# Nanobody variants against a bacterial isoprenyl transferase

The target was a bacterial isoprenyl transferase, an enzyme that builds isoprenoid chains. Its site was a largely helical surface bordered by a strand and loops, mixing charged, polar and hydrophobic side chains.

Target sequence: MPNHVAIVMDGNGRWATQRGLRRTEGHKMGEAVVIDIACGAIELGIKWLSLYAFSTENWKRSAEEVRFLMGFNRDVVRRRRENLKEMGVRIRWVGSRPRLWRSVINELAVAEQMTKYNDVITINYCVNYGGRTEIADATRQIAREVAAGRLNPERISESTISRYMQRPDIPDVDLFLRTSGEQRSSNFMLWQAAYAEYIFQDKLWPDYDRRDLWAACEEYASRNRRFGSA

Starting nanobody (VHH): DVQLVESGGGLVQAGGSLRLSCAASGFTDDDLYDYWGRQAPGKGREWVSGIIPEDDFEAYASSVKGRFTISRDNAKNTLYLQMNNLKPEDTALYYCAKSLIAPDWREYWGQGTQVTVSS

Predicted structure:
């Protein structure tokens, strides 16, 4: 089983449009899928689950959709954090502050505080996340340390970069999943997923459930067996 | 250097009240999230309440909601926890903390103050 699964939860808008519904209805349907996938990940013994909830590129969507997604993310976190805590989930925010509503940050901060000692699974809820932004921020901090004389530039290595990522304790991604048929990373977990197995699934996120996760993990296991690695 | 110092703990009978204080010094960052946690004997740590005063935002664990009130005096740089209608299960070491959330995630802790509720 993979230790760390990262998921680009794609297809909510398309799911809704195919049914003559507003895109916001697709996003609402996706909330229950997240809970089901969290349960399925726990059942499989997955220890790290990273979910791409809102990218830095999503600010380019209409103002109406952006406002909906901000309120939705705030409300999902508020509605679900106690249940997730009881399941043993440690909830972590990964992302950037600029432009993000304070109310979203507040709910993420509380969810993180209240679940911080849980150890069944860690869920990285990635809101206002961009892999390029994360690397740029790490680079900036490394440059400051060099300028201050606290870091020797000749000793900068891959491990140095890892220590300056937003959450240095996040392990490398083993399995990178994307729903709705698109075959690209879209700036998710760029550093952490450098050696991940990528599986792209055609199913739209609102139609997804833990059985689809099981199938992806079986495919992952099959790939490792064919290469003869542990 | 930064420091968090709790006070106001003690022994109290069930149904009683206590007010905890947490004096903070040396902090210069404006984006810190204040909270209280507790640890009962032989149990894991539990988050109790958090506050963000500039947004008039307070949150409570379900086990204490309606009984505990978090507040902050910015002039004194002091965090408070008013604990009313105390129960024996509230017996714990209570500590205050400050967390800095992305991009510079860090957390700071006090040493704690003991609260013991007798039945």
């Amino acid at each position: 089983m993979p230790n760390h699964v990262a998921i680009v939860m794609d297809g909510n808008g398309r799911w809704a449009t195919q049914r003559g519904l507003r895109r916001t209805e697709g996003h609402k349907m996706g909330e229950a899928v997240v809970i089901d996938i969290a349960c399925g990940a726990i059942e499989l013994g997955i220890k790290w689950l990273s979910l791409y909830a809102f990218s830095t590129e999503n600010w380019k969507r209409s103002a109406e959709e952006v406002r909906f997604l901000m309120g939705f993310n705030r409300d999902v976190v508020r509605r679900r954090r106690e249940n997730l805590k009881e399941m043993g989930v440690r909830i972590r925010w990964v992302g950037s502050r600029p432009r993000l509503w304070r109310s979203v940050i507040n709910e993420l901060a509380v969810a993180e505080q209240m679940t911080k000692y849980n150890d069944v699974i860690t869920i990285n809820y990635c809101v206002n996340y961009g892999g390029r932004t994360e690397i740029a921020d790490a680079t900036r901090q490394i440059a400051r340390e060099v300028a201050a004389g606290r870091l020797n530039p000749e000793r900068i290595s891959e491990s140095t970069i890892s220590r300056y990522m937003q959450r240095p304790d996040i392990p490398d991604v083993d399995l990178f999943l994307r729903t709705s048929g698109e075959q690209r990373s879209s700036n998710f977990m760029l550093w952490q997923a450098a050696y991940a197995e990528y599986i792209f699934q055609d199913k739209l996120w609102p139609d997804y459930d833990r059985r689809d996760l099981w199938a992806a993990c079986e495919e992952y296991a099959s790939r490792n067996r064919r290469f003869g690695s542990a | 250097d930064v420091q968090l110092v709790e006070s106001g703990g003690g022994l109290v009978q069930a149904g009683g009240s206590l007010r905890l204080s947490c004096a903070a010094s040396g902090f210069t960052d404006d984006d810190l999230y204040d909270y209280w946690g507790r640890q009962a004997p032989g149990k894991g740590r539990e988050w109790v309440s958090g506050i963000i005063p500039e947004d008039d935002f307070e949150a409570y664990a379900s086990s204490v909601k309606g009984r505990f009130t978090i507040s902050r005096d910015n002039a004194k740089n002091t965090l408070y926890l008013q604990m009313n209608n105390l129960k024996p299960e509230d017996t714990a070491l209570y500590y205050c903390a400050k967390s800095l959330i992305a991009p510079d995630w860090r957390e700071y802790w006090g040493q704690g103050t003991q609260v013991t509720v007798s039945s």

All structures and binding outcomes here were computed, not measured. Numbering is sequential along each chain and follows no antibody scheme. Each step made replacements in the working design, the best nanobody up to that point.

## Step 1: D31Y and Y33N

In CDR1, D31 formed a salt bridge with target R97, while Y33 hydrogen-bonded to target N106 and lay against A109. Predicted affinity fell sharply with the pair, which was dropped. No reliable pose emerged. Losing the charge or the ring may have been responsible, but the two were not separated.

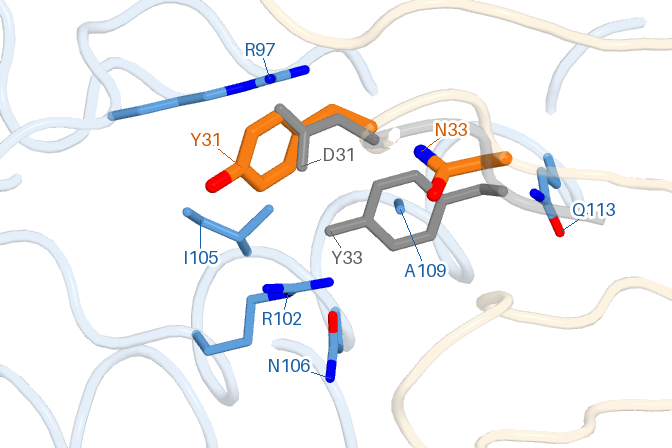
D31Y and Y33N beside target R97, N106 and A109, with old side chains gray, new ones orange and target residues blue. The close-ups each come from a single predicted structure, whose polar contacts are dashed; the text counts only contacts that most of the models share.

## Step 2: D34L

D34 in CDR1 only grazed target Q113. The predicted consequence of D34L was much weaker binding, so aspartate stayed. The variant could not be placed with confidence, and the faint original contact does not explain so large a loss.

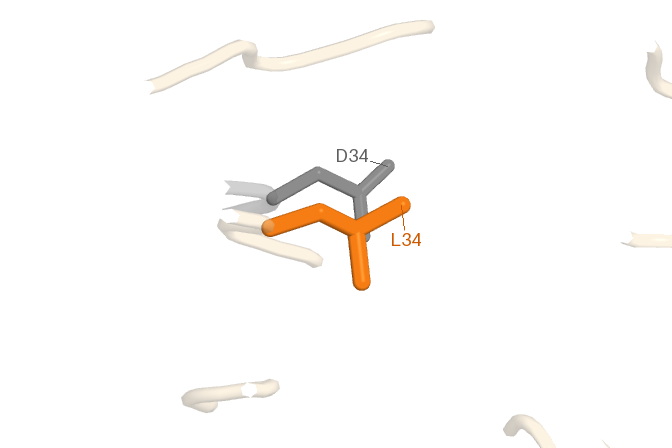
D34L, with no target residue near enough to be drawn.

## Step 3: W105P

W105 in CDR3 rested on target R167. Built into the working design, W105P preserved modelled binding but was not adopted. Proline still met target R167, while binder I101 and P103 gained contacts with target E112 and Q166, respectively, perhaps offsetting the smaller ring.

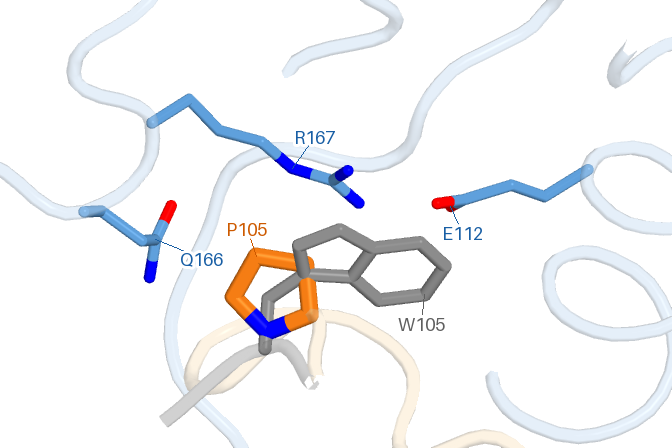
W105P with target E112, Q166 and R167.

## Step 4: D55F

D55 in CDR2 made a salt bridge to target R102 and a hydrogen bond to target N106. Computed affinity went far down with D55F, which was discarded. There was no dependable pose, but phenylalanine can form neither bond and probably suited this polar patch poorly.

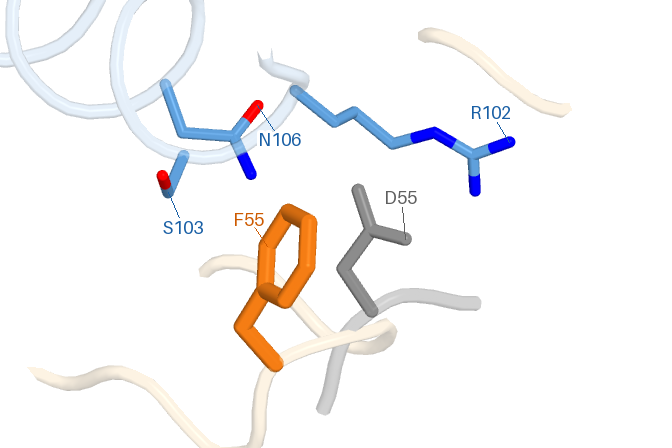
D55F with target R102, S103 and N106.

## Step 5: A102G

A102 in CDR3 touched target W93, and its backbone hydrogen-bonded to target R97. The result of A102G was much stronger predicted binding, and it entered the working design.

Glycine itself made only glancing contacts, and binder D31 lost its bridge to target R97. However, binder L100 now lay against target R97, and binder I101 reached target L108 and E112. Glycine's backbone freedom may have let these hydrophobic neighbours settle more closely.

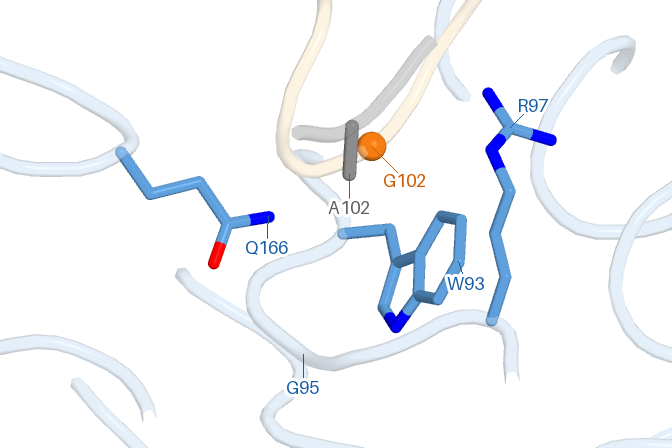
A102G with target W93, G95, R97 and Q166.

## Step 6: W105G

Binder W105 still leaned on target R167. Introduced into the working design, W105G loosened modelled binding and was set aside. Glycine held no lasting contact, and binder L100, I101 and W109 lost packing against target R97, I105 and K116, respectively. Since proline had been tolerated, this position seemed to need some bulk or rigidity.

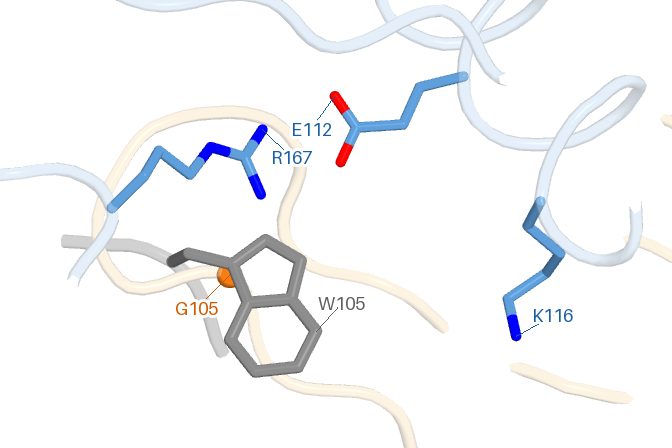
W105G with target E112, K116 and R167.

## Step 7: D30Y and Y33K

In CDR1, D30 brushed target R102, while Y33 hydrogen-bonded to target R102 and N106 and covered I105, N106 and A109. Predicted affinity dropped steeply, and neither replacement was kept.

Y30 found no stable partner, and K33 merely skimmed target Q113. Both variants lacking Y33 fared badly, suggesting that its ring mattered against this helix, although each carried a second replacement.

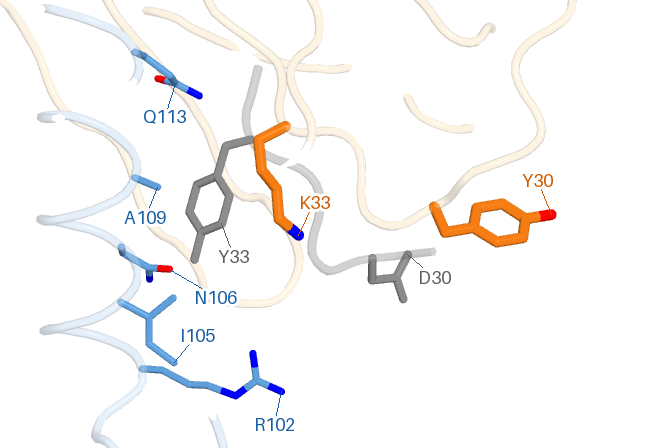
D30Y and Y33K with target R102, I105, N106, A109 and Q113.

## Step 8: F57M

F57 in CDR2 lay against target R78, R81 and V110. The computed consequence of F57M was essentially unchanged binding, and phenylalanine stayed. Methionine kept only the contact with target R78, so the ring's wider coverage appeared dispensable.

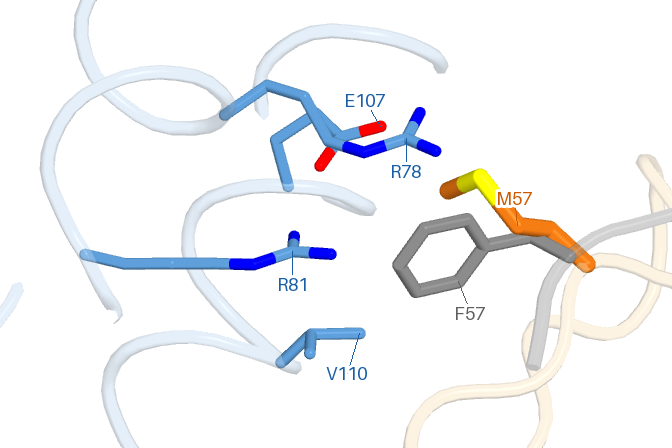
F57M with target R78, R81, E107 and V110.

## Step 9: Y35S and P103Q

Y35 in CDR1 rested on target Q113, and P103 in CDR3 on target Q166. Placed in the working design, the pair weakened predicted binding and was not retained.

The pose shifted, leaving S35 and Q103 in marginal contact with target Q113 and R167, respectively. Binder Y33 moved from target N106 toward V110 and Q113. A smaller side chain at 35 or a looser CDR3 could have caused the slip.

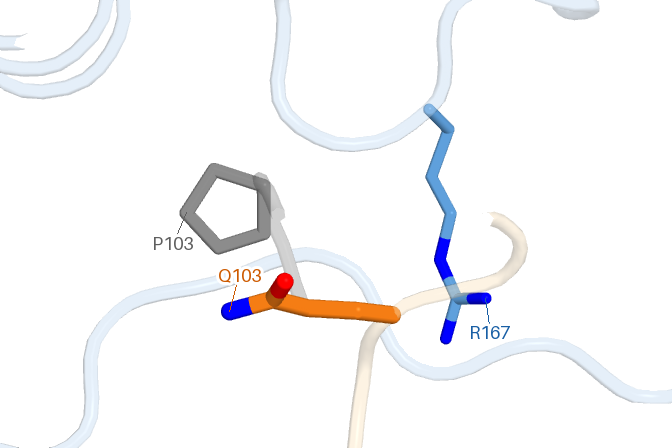
P103Q near target R167, with the old binder laid onto the new pose.

## Step 10: G50S

G50 in CDR2 scarcely reached target Q113. Modelled affinity rose with G50S, which was carried forward. Serine hydrogen-bonded to target Q113, as did the backbone of binder Y33, while binder W47 lost its bond to that residue. Binder D31 also regained its bridge to target R97. A small hydroxyl probably suited the glutamine's amide without crowding it.

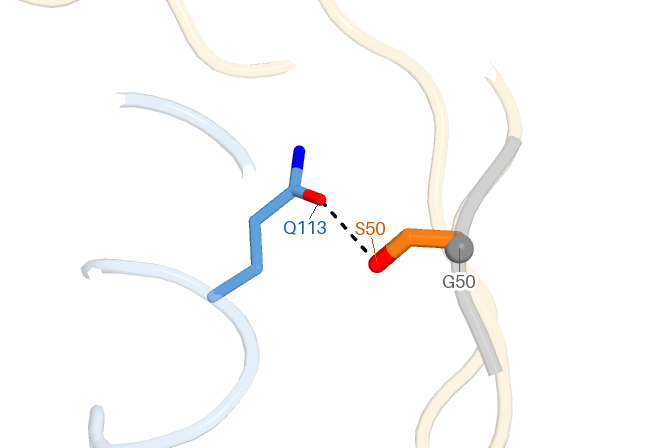
G50S with target Q113.

## Step 11: D55N

Binder D55 hydrogen-bonded to target N106 but sat near the like charge of target E107. The predicted effect of D55N was preserved binding, and it was not adopted. Asparagine only brushed target N106, and binder D31 lost its bridge to target R97. Relief from repulsion may have balanced those losses.

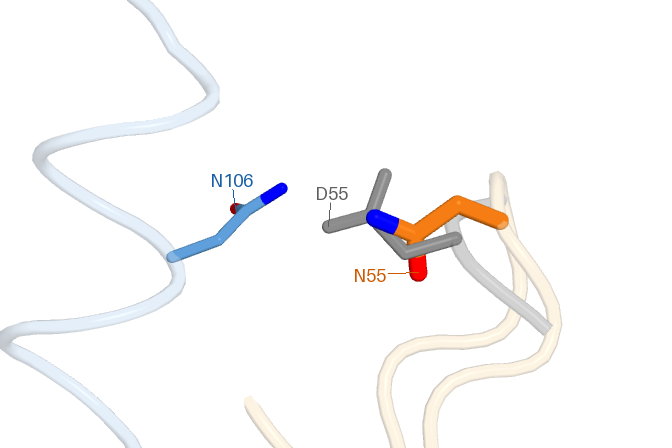
D55N with target N106.

## Step 12: D55E and E58A

In CDR2, D55 still bonded to target N106, whereas E58 had no persistent target contact. Engineered into the working design, the pair tightened predicted binding, and both were kept.

E55 retained the hydrogen bond, packed against target N106 and formed a salt bridge with target R78, though it remained near target E107. A58 made no steady contact. Glutamate's longer reach is a plausible explanation, but removing the charge at 58 may also have helped.

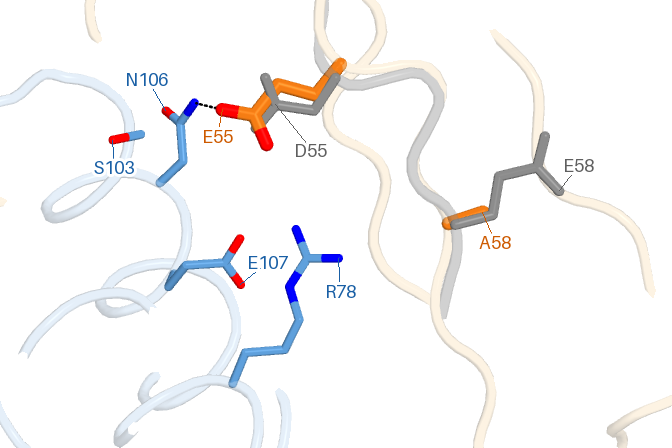
D55E and E58A with target R78, S103, N106 and E107.

## Step 13: D31Q

Binder D31 formed salt bridges with target R97 and R102. Computed affinity stayed about level with D31Q, and aspartate remained. Glutamine hydrogen-bonded to target R97, suggesting that a neutral polar partner was enough here.

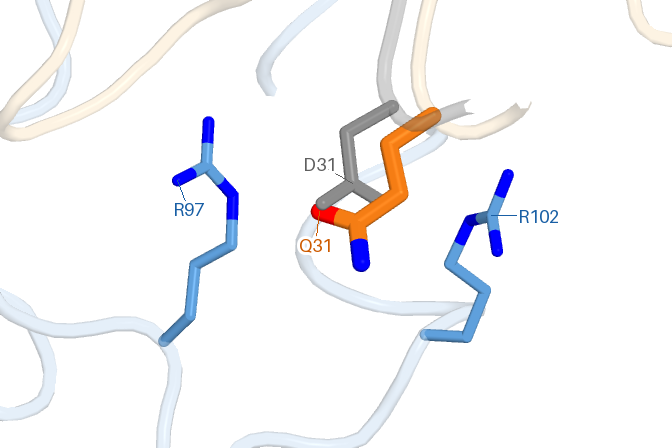
D31Q with target R97 and R102.

## Step 14: I52H

I52 in CDR2 sat against target N106 and V110. The consequence of I52H was weaker modelled binding, so isoleucine stayed. Histidine only grazed target R102, and binder E55 lost its hold on target N106. The flat, polar ring probably fitted the helix less well than a branched aliphatic chain.

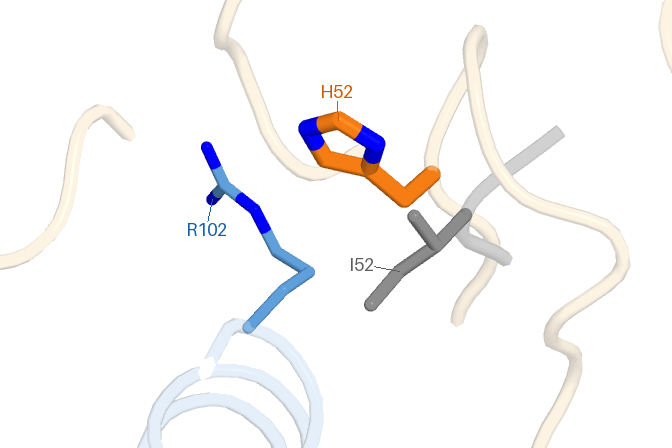
I52H near target R102, with the old binder laid onto the new pose.

## Step 15: E107Q

The binder's E107, in CDR3, lay along target K116 and formed a salt bridge with it. Built into the working design, E107Q greatly loosened predicted binding and was rejected. No trustworthy pose resulted. Glutamine is nearly the same size as glutamate, so the missing charge was the likely cause.

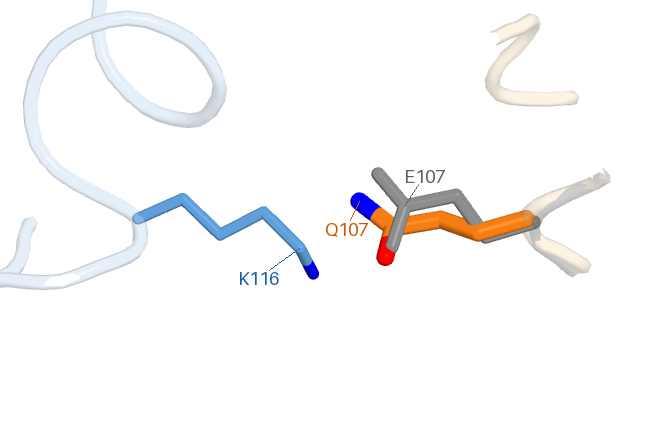
E107Q near target K116, with the variant laid onto the earlier design's pose.

## Step 16: D104P

D104 in CDR3 made a salt bridge with target R97. Predicted affinity went up with D104P, which joined the working design.

Proline had no stable target contact. However, the backbones of binder G102 and P103 now hydrogen-bonded to target R97, with G102 giving up its bond to target Q166. Binder D31 also packed against that arginine. Proline may have held the loop in a shape suited to these bonds.

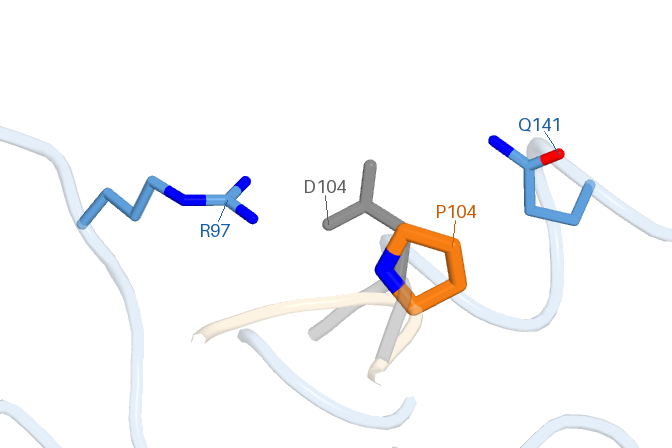
D104P with target R97 and Q141.

## Step 17: S99I

S99 in CDR3 lightly touched target Q113. The computed result of S99I was much weaker binding, and serine stayed. Isoleucine packed against target Q113, but binder D31 lost its contacts with target R97, and binder Y33 its hydrogen bond to target R102. The added bulk may have displaced CDR1.

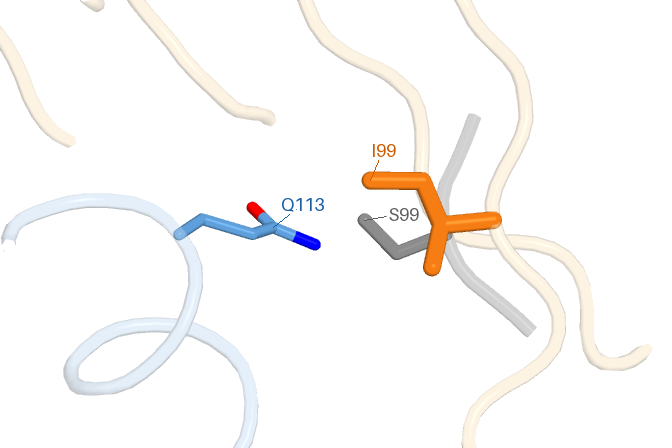
S99I with target Q113.

## The design with G50S, D55E, E58A, A102G and D104P

The best design overall came from step 16. It was predicted to bind far better than the start, with a confidently modelled interface.

Final sequence: DVQLVESGGGLVQAGGSLRLSCAASGFTDDDLYDYWGRQAPGKGREWVSSIIPEEDFAAYASSVKGRFTISRDNAKNTLYLQMNNLKPEDTALYYCAKSLIGPPWREYWGQGTQVTVSS

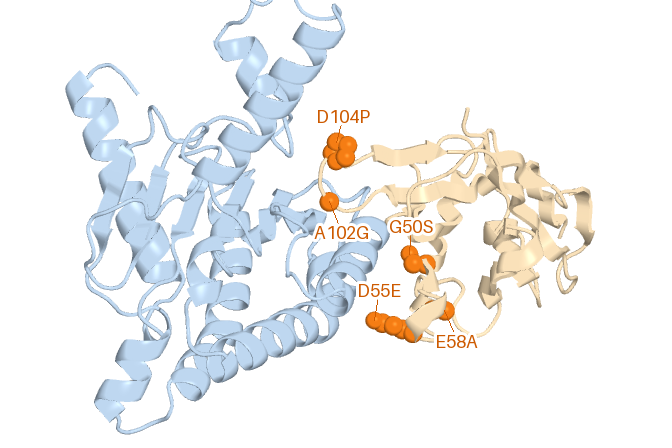
The final complex, with the target pale blue, the binder pale orange and side chains that differ from the start as orange spheres.

## What this target wants from a binder

Along the target helix from R102 to M114, the predictions favored aromatic or aliphatic packing from binder Y33, Y35, W47 and I52. They also favored serine at binder position 50 for target Q113, a polar residue at 55 for target N106 (glutamate did best, alongside E58A), and an acid at binder position 107 for target K116.

In CDR3, the preferred arrangement set hydrophobic I101 against target W93, I105 and A109. Binder G102 and P104 apparently helped the backbone engage target R97, and position 105 accepted tryptophan or proline against target R167. Binder positions 31 and 57 tolerated glutamine and methionine, respectively.

The predictions disfavored larger hydrophobic residues at binder positions 34, 55 and 99, histidine at 52, glycine at 105 and loss of charge at 107, as well as the paired replacements that removed Y33 or Y35.